Engineer: The target is inosine-5-monophosphate dehydrogenase from Alphaproteobacteria: MTVRHILDTKGRDVLTATQTATVHDVARTLAEKKVGALVLLGPDGRLAGIVSERDVVRVIARSGVDSLSQTIDEVMTLKVTTCTQDTTVDEAMELMTNGRFRHLPVIENERVVGVVSIGDVVKQRIETVEREASEMRDYISAG

The starting minibinder is: SSYSDSEVKEILRMFLKRIKKFYRKYGVYNGEDIKELIKLLREALSLFGDDDDDFDDDDDDDDDD

In silico complex, binder last:
Amino acid sequence: MTVRHILDTKGRDVLTATQTATVHDVARTLAEKKVGALVLLGPDGRLAGIVSERDVVRVIARSGVDSLSQTIDEVMTLKVTTCTQDTTVDEAMELMTNGRFRHLPVIENERVVGVVSIGDVVKQRIETVEREASEMRDYISAG
Amino acid sequence: SSYSDSEVKEILRMFLKRIKKFYRKYGVYNGEDIKELIKLLREALSLFGDDDDDFDDDDDDDDDD
Repeated sequence: MTVRHILDTKGRDVLTATQTATVHDVARTLAEKKVGALVLLGPDGRLAGIVSERDVVRVIARSGVDSLSQTIDEVMTLKVTTCTQDTTVDEAMELMTNGRFRHLPVIENERVVGVVSIGDVVKQRIETVEREASEMRDYISAG
Repeated sequence: SSYSDSEVKEILRMFLKRIKKFYRKYGVYNGEDIKELIKLLREALSLFGDDDDDFDDDDDDDDDD
């Protein structure tokens, strides 16, 4: 089971922020769209960074309300761990737990084709285990 | 810092509520990151005023009926 299956199930929409967006703009978008991160794309359409709820909250906690007017390119995460559609669910979970991040952009042909969260990965793993357990019970009962 | 302070406070409260719900479901998988984010959220909220920050139980679920 791979990231491809997660994207096929949850969808492939990639929510982005512009380079001129402020911390306030990003906080509003994260809340309105009910997502934990936004992708920033460079002029060539390739991944330039990611900005998450954690980034927003960190800058507000450390720099106060004056930080709300800062542009997002000053606060975003530049060293972004990514994956591919062939990354397994277990690999994706390990990347996020070891790296202490909750969102993983999915790259194909140097483009962002989706984003998976730790919640998406955990949900898929639980559903797989539950389906396998149900099939085992049905097999035993039918036998 | 008029309306923007009030709006941001409400947004941070929404983040906190969502993240606490996420922790209840998924904390075994990423609990240290989630706990750290909750702490940062409480710190950020304290900058906007004196809510008592008592989030002992913010899930007034209607399931106790």

Analyst: Every structure and change in binding described here is predicted, not measured.

Engineer: How would Phe15 to Leu, Leu41 to Thr and Asp64 to Asn change the binder's predicted engagement with the target?

Analyst: They weaken it greatly, leaving no reliable pose. In the starting binder's first helix, Phe15 rests against target Ala27, Leu30, Ala31 and Glu53. In its second, Leu41 meets target Val57, while tail residue Asp64 has no steady partner. Shrinking the hydrophobic side chains probably hurts, but the substitutions cannot be separated.

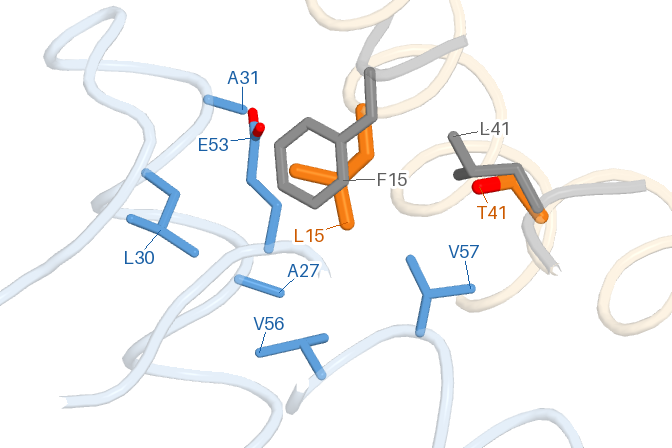
Phe15 to Leu and Leu41 to Thr near target Ala27, Leu30 and Val57, with old side chains gray, new ones orange and target residues blue. Only one of the repeated predictions is pictured each time, with dashes for its possible hydrogen bonds; the text goes by what most predictions agree on, which may be fewer bonds.

Engineer: What is your best estimate for Tyr26 to Leu?

Analyst: Binding is much weaker by this estimate, and the binder cannot be placed confidently. Tyr26, in the first helix, leans on target Val122. Leucine is also hydrophobic, but may lack the ring's reach.

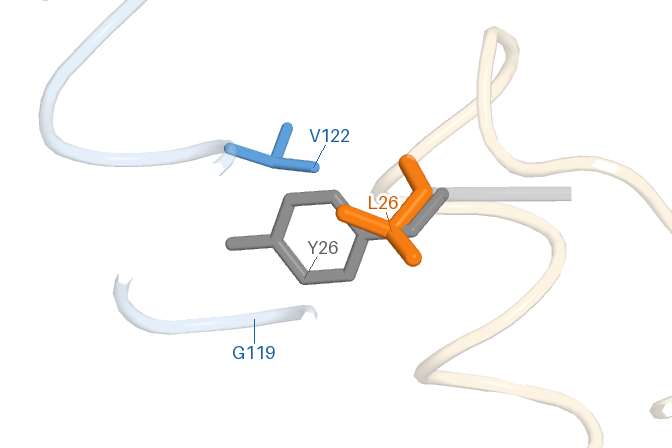
Tyr26 to Leu beside target Gly119 and Val122.

Engineer: Do Asp5 to Ser, Phe15 to Tyr and Glu36 to Asp do anything to predicted binding?

Analyst: Yes, they weaken it sharply, and no convincing pose emerges. Asp5 only grazes target Val65, while Glu36, in the second helix, forms a salt bridge with target Arg54. Aspartate might fall short of that arginine, or tyrosine's hydroxyl might suit the largely nonpolar site around binder position 15 poorly.

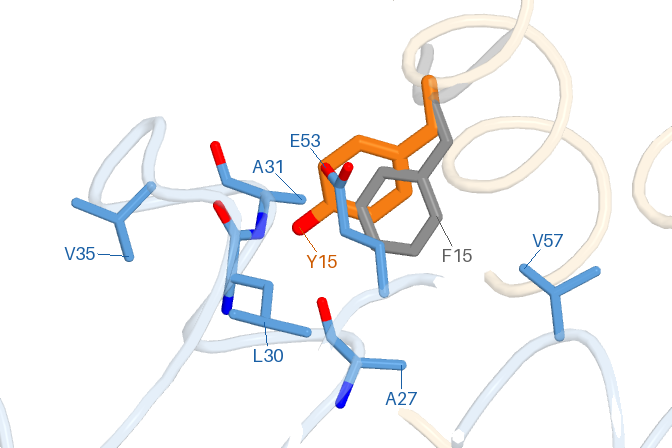
Phe15 to Tyr among target Ala27, Leu30, Ala31 and Glu53.

Engineer: How does a variant with Glu7 to Asp, Leu37 to Glu and Asp65 to Leu compare in predicted affinity?

Analyst: It outperforms the starting design and becomes the incumbent. Asp7 keeps the hydrogen bond to target His24 and the salt bridge to Arg28. Leu37, in the second helix, lay against target Arg54 and Val57. Glu37 stays against Arg54 and pairs with target Arg102, despite the like charge of target Glu53 nearby. Leu65 brushes the target, and binder Phe15 and Leu40 gain packing. The new salt bridge plausibly helps, though no substitution is isolated.

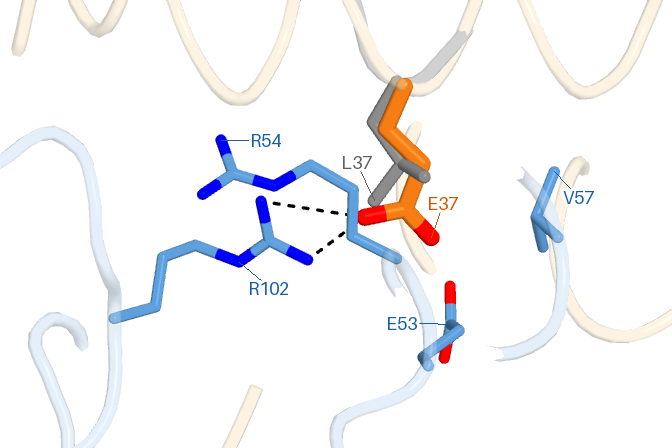
Leu37 to Glu near target Glu53, Arg54, Val57 and Arg102.

Engineer: How would Asp7 to Tyr, Phe22 to Trp and Ile34 to Leu change modelled engagement?

Analyst: It drops steeply, with no dependable pose. Tyrosine cannot keep Asp7's salt bridge, and tryptophan may be too bulky where Phe22, in the first helix, meets target Ile118. Ile34 only skims target Arg102. Any of them could contribute.

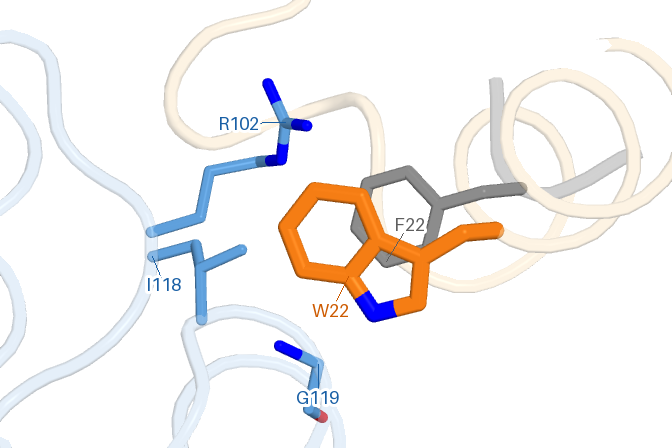
Phe22 to Trp beside target Arg102, Ile118 and Gly119.

Engineer: Would you estimate that Glu36 to Lys strengthens, weakens or preserves binding?

Analyst: It weakens it greatly, by this estimate. The salt bridge to target Arg54 disappears, and the lysine sits near positively charged target Arg100. Binder Asp33 also loses its bridge to target Arg102. This arginine-rich patch appears to favor acidic partners.

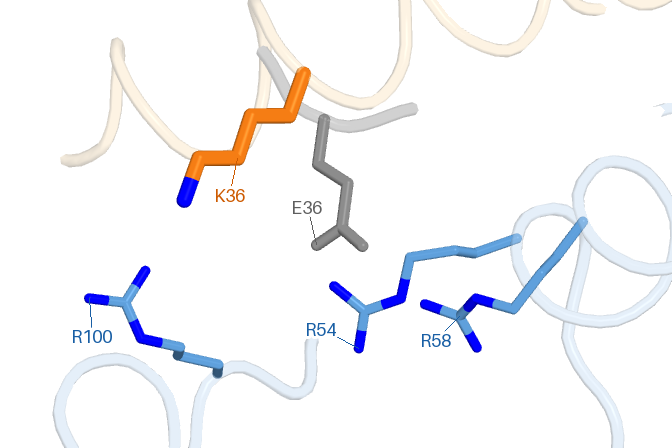
Glu36 to Lys near target Arg54, Arg58 and Arg100.

Engineer: Do Phe15 to Gln, Arg18 to Gln and Leu65 to Gly affect predicted binding at all?

Analyst: Yes, it is far weaker, with no trustworthy placement. Arg18, in the first helix, hydrogen-bonds to the backbone of target Leu30 and Val35 and pairs with Glu53. Glutamine lacks its charge and length, and makes a polar stand-in for Phe15 too. These losses probably outweigh that of Leu65's light touch.

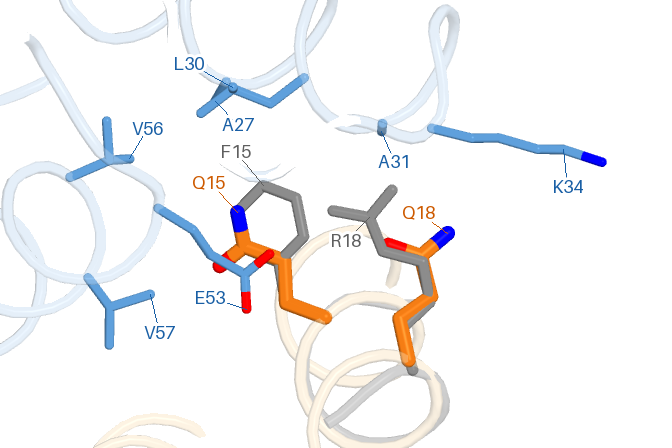
Phe15 to Gln and Arg18 to Gln near target Leu30, Ala31, Lys34 and Glu53.

Engineer: How does Leu12 to Phe compare with the incumbent in expected affinity?

Analyst: It falls far short, yielding no clear pose. Leu12, in the first helix, sits against target Ile60. The space there may be too tight for a rigid ring.

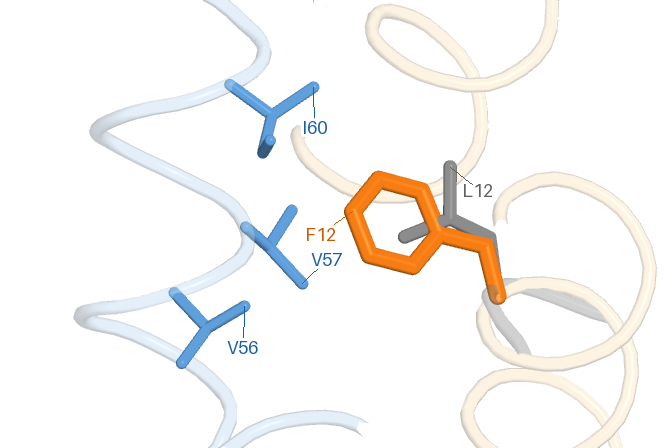
Leu12 to Phe beside target Val56, Val57 and Ile60.

Engineer: How would Arg18 to Phe, Phe22 to Tyr and Glu37 to Asp alter computed engagement?

Analyst: They weaken it severely, and the placement becomes uncertain. Phenylalanine cannot supply Arg18's hydrogen bonds or charge, Tyr22 would bring a hydroxyl toward target Ile118, and Asp37 may not reach target Arg102. Their separate effects are unknown.

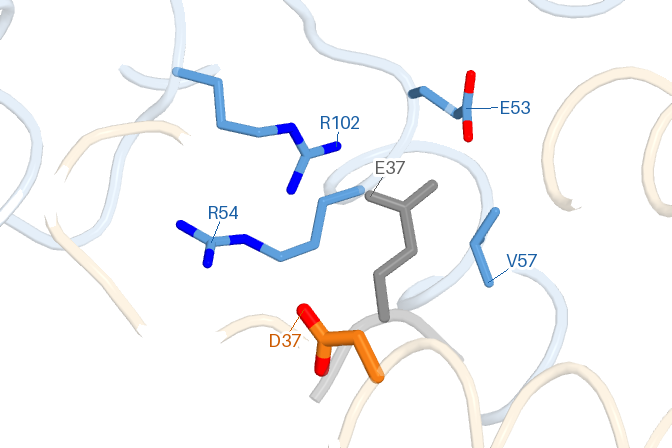
Glu37 to Asp near target Glu53, Arg54 and Arg102.

Engineer: What is your estimate for Tyr26 to Leu with Asp64 to Asn and Leu65 to Phe?

Analyst: Binding is weaker, by this estimate. Leu26 still meets target Val122, so leucine can reach it in this background. In the incumbent, Asp64 pairs with target Lys10 and bonds through its backbone to target His103. Neither Asn64 nor Phe65 holds a steady contact, and binder Asp7 loses target Arg28. The released tail may explain part of the decline.

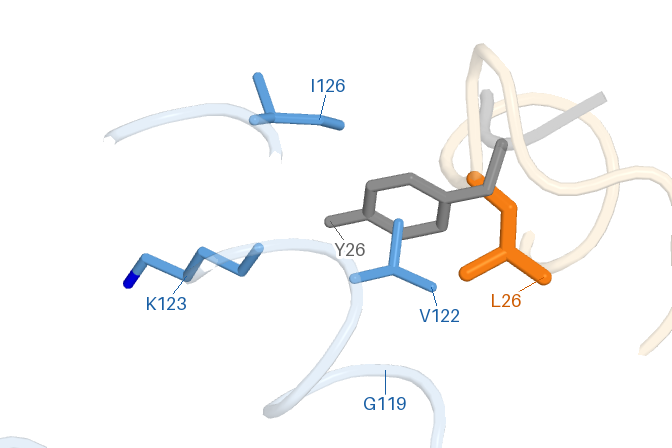
Tyr26 to Leu near target Gly119, Val122 and Ile126.

Engineer: Does Phe22 to Val, combined with Asp64 to Asn and Leu65 to Phe, change predicted binding?

Analyst: Yes, it weakens it. Val22 loses hold of target Ile118, and neutral Asn64 gives up the salt bridge to target Lys10. Phe65's backbone gains a hydrogen bond to target Ser117, apparently too little to compensate.

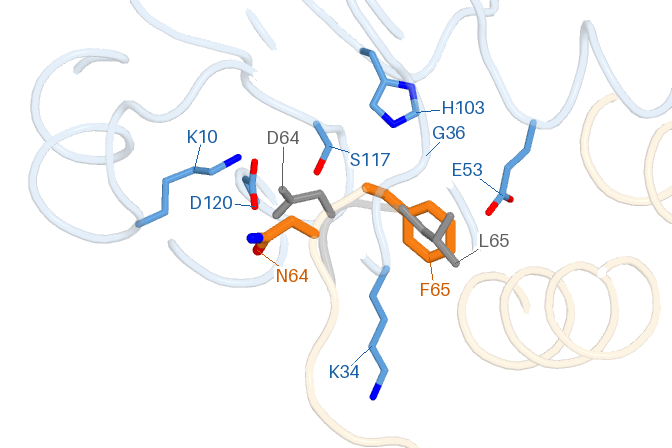
Asp64 to Asn and Leu65 to Phe near target Lys10, His103 and Ser117.

Engineer: Where does Ile11 to Leu stand against the incumbent in predicted affinity?

Analyst: It matches it closely and is not carried forward. This first-helix position keeps target Ala27 but loses Arg28, as does binder Asp7. Binder Tyr29 and Asn30 gain hydrogen bonds to target Thr97 and Met96, respectively, so gains and losses may cancel.

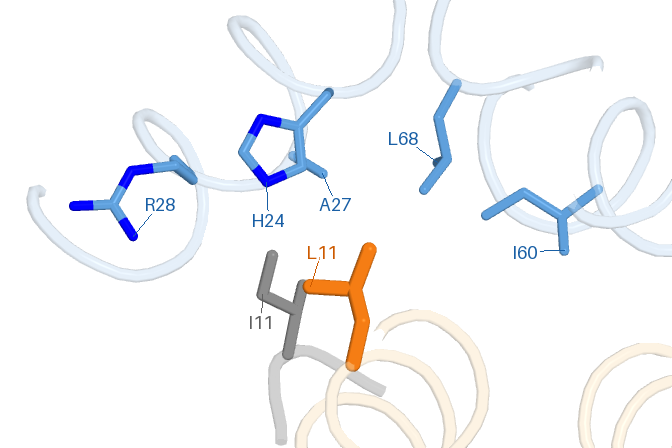
Ile11 to Leu near target His24, Ala27 and Arg28.

Engineer: How would Phe15 to His change modelled engagement?

Analyst: It weakens it drastically, leaving no credible pose. Phe15 lies among target Ala27, Leu30, Ala31, Glu53 and Val57, and histidine is smaller and more polar. Changed alone here, the position seems to need a full nonpolar ring, consistent with the variants containing leucine, tyrosine or glutamine there.

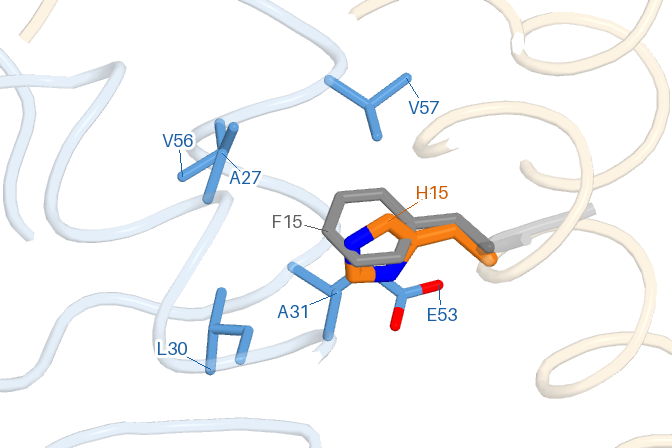
Phe15 to His among target Ala27, Leu30, Ala31 and Val57.

Engineer: What is your best estimate for Asp61 to Glu?

Analyst: It strengthens binding, by this estimate, and the variant becomes the incumbent. Neither residue at this tail position steadily touches the target, so the contacts do not explain the gain.

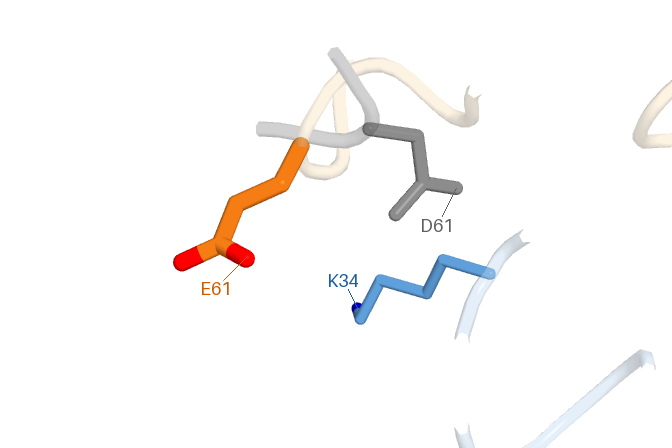
Asp61 to Glu with target Lys34.

Engineer: Do Tyr3 to Phe, Ile19 to Phe and Glu37 to Ser do anything to expected binding?

Analyst: Yes, they weaken it greatly. Near the binder's N-terminus, Phe3 keeps tyrosine's contacts with target His24 and Leu68. Phe19 presses on target Glu53 and Arg102, which isoleucine only brushed, and Ser37 forfeits the salt bridge to Arg102. The lost charge is a plausible cause, as is crowding by Phe19.

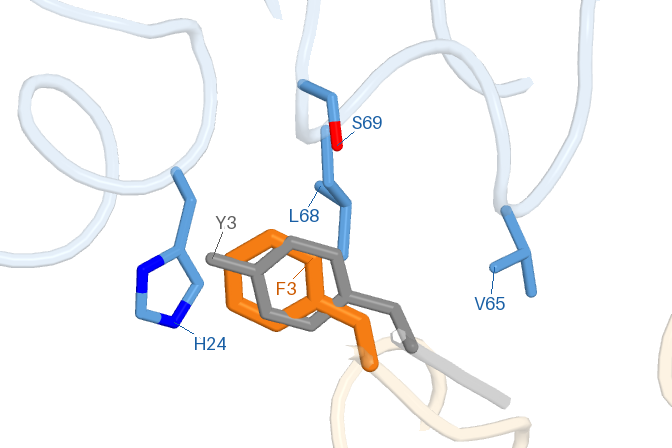
Tyr3 to Phe near target His24, Val65 and Leu68.

Engineer: How does Val8 to Ala compare with the incumbent in predicted affinity?

Analyst: It outperforms it and takes its place. Val8, in the first helix, rested on target Leu68, whereas alanine only lightly touches Leu68, Ile60 and Val65. Binder Glu37 gains a salt bridge to target Arg54. Perhaps the smaller side chain lets the helices settle more favorably.

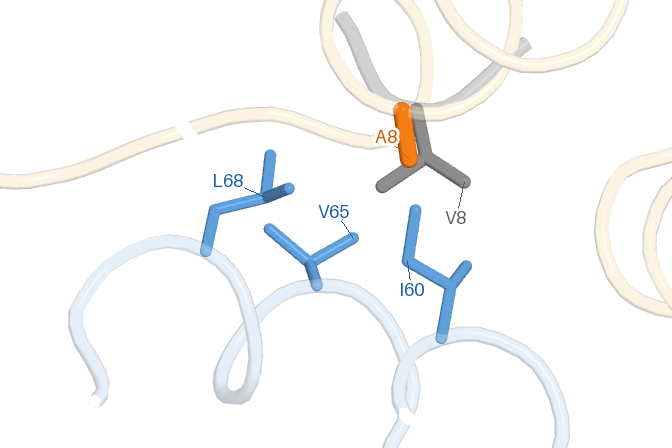
Val8 to Ala beside target Ile60, Val65 and Leu68.

Engineer: Which design is best overall?

Analyst: This variant, which has a confidently modelled interface and is predicted to bind far better than the start. It carries Glu7 to Asp, Val8 to Ala, Leu37 to Glu, Asp61 to Glu and Asp65 to Leu.

Its sequence is: SSYSDSDAKEILRMFLKRIKKFYRKYGVYNGEDIKEEIKLLREALSLFGDDDDDFDDDDDEDDDL

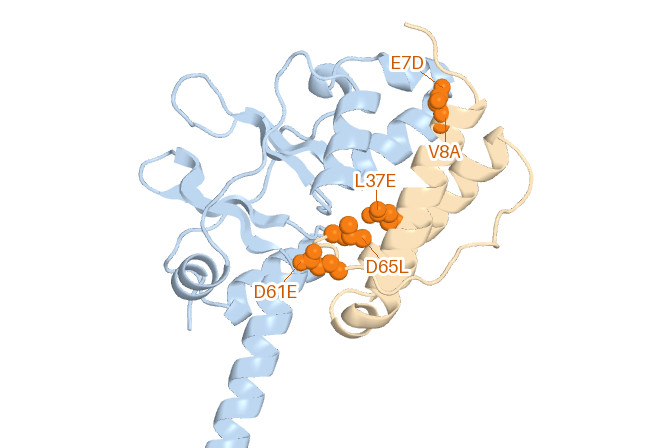
The final complex, with the target pale blue, the binder pale orange and side chains that differ from the start as orange spheres.

Engineer: What does this target want from a binder?

Analyst: The predictions favor a closely fitted hydrophobic face on the first helix: Phe15 against target Ala27, Leu30 and Val57, Leu12 against Ile60, and Tyr26 against Val122. Alanine is preferred to valine at binder position 8, while position 11 accepts isoleucine or leucine. Binder Leu40, Leu41 and Phe48 extend the packing along the second helix.

They also favor complementary charges: binder Arg18 toward target Glu53 and the nearby backbone, and acids at binder positions 33, 36 and 37 by the target's Arg54, Arg100 and Arg102. The case for keeping Arg18, Phe22, Glu37 and Asp64 rests on contacts and combined substitutions, so it is less certain. The clearest things to avoid are histidine at binder position 15, phenylalanine at 12, leucine at 26 and lysine at 36.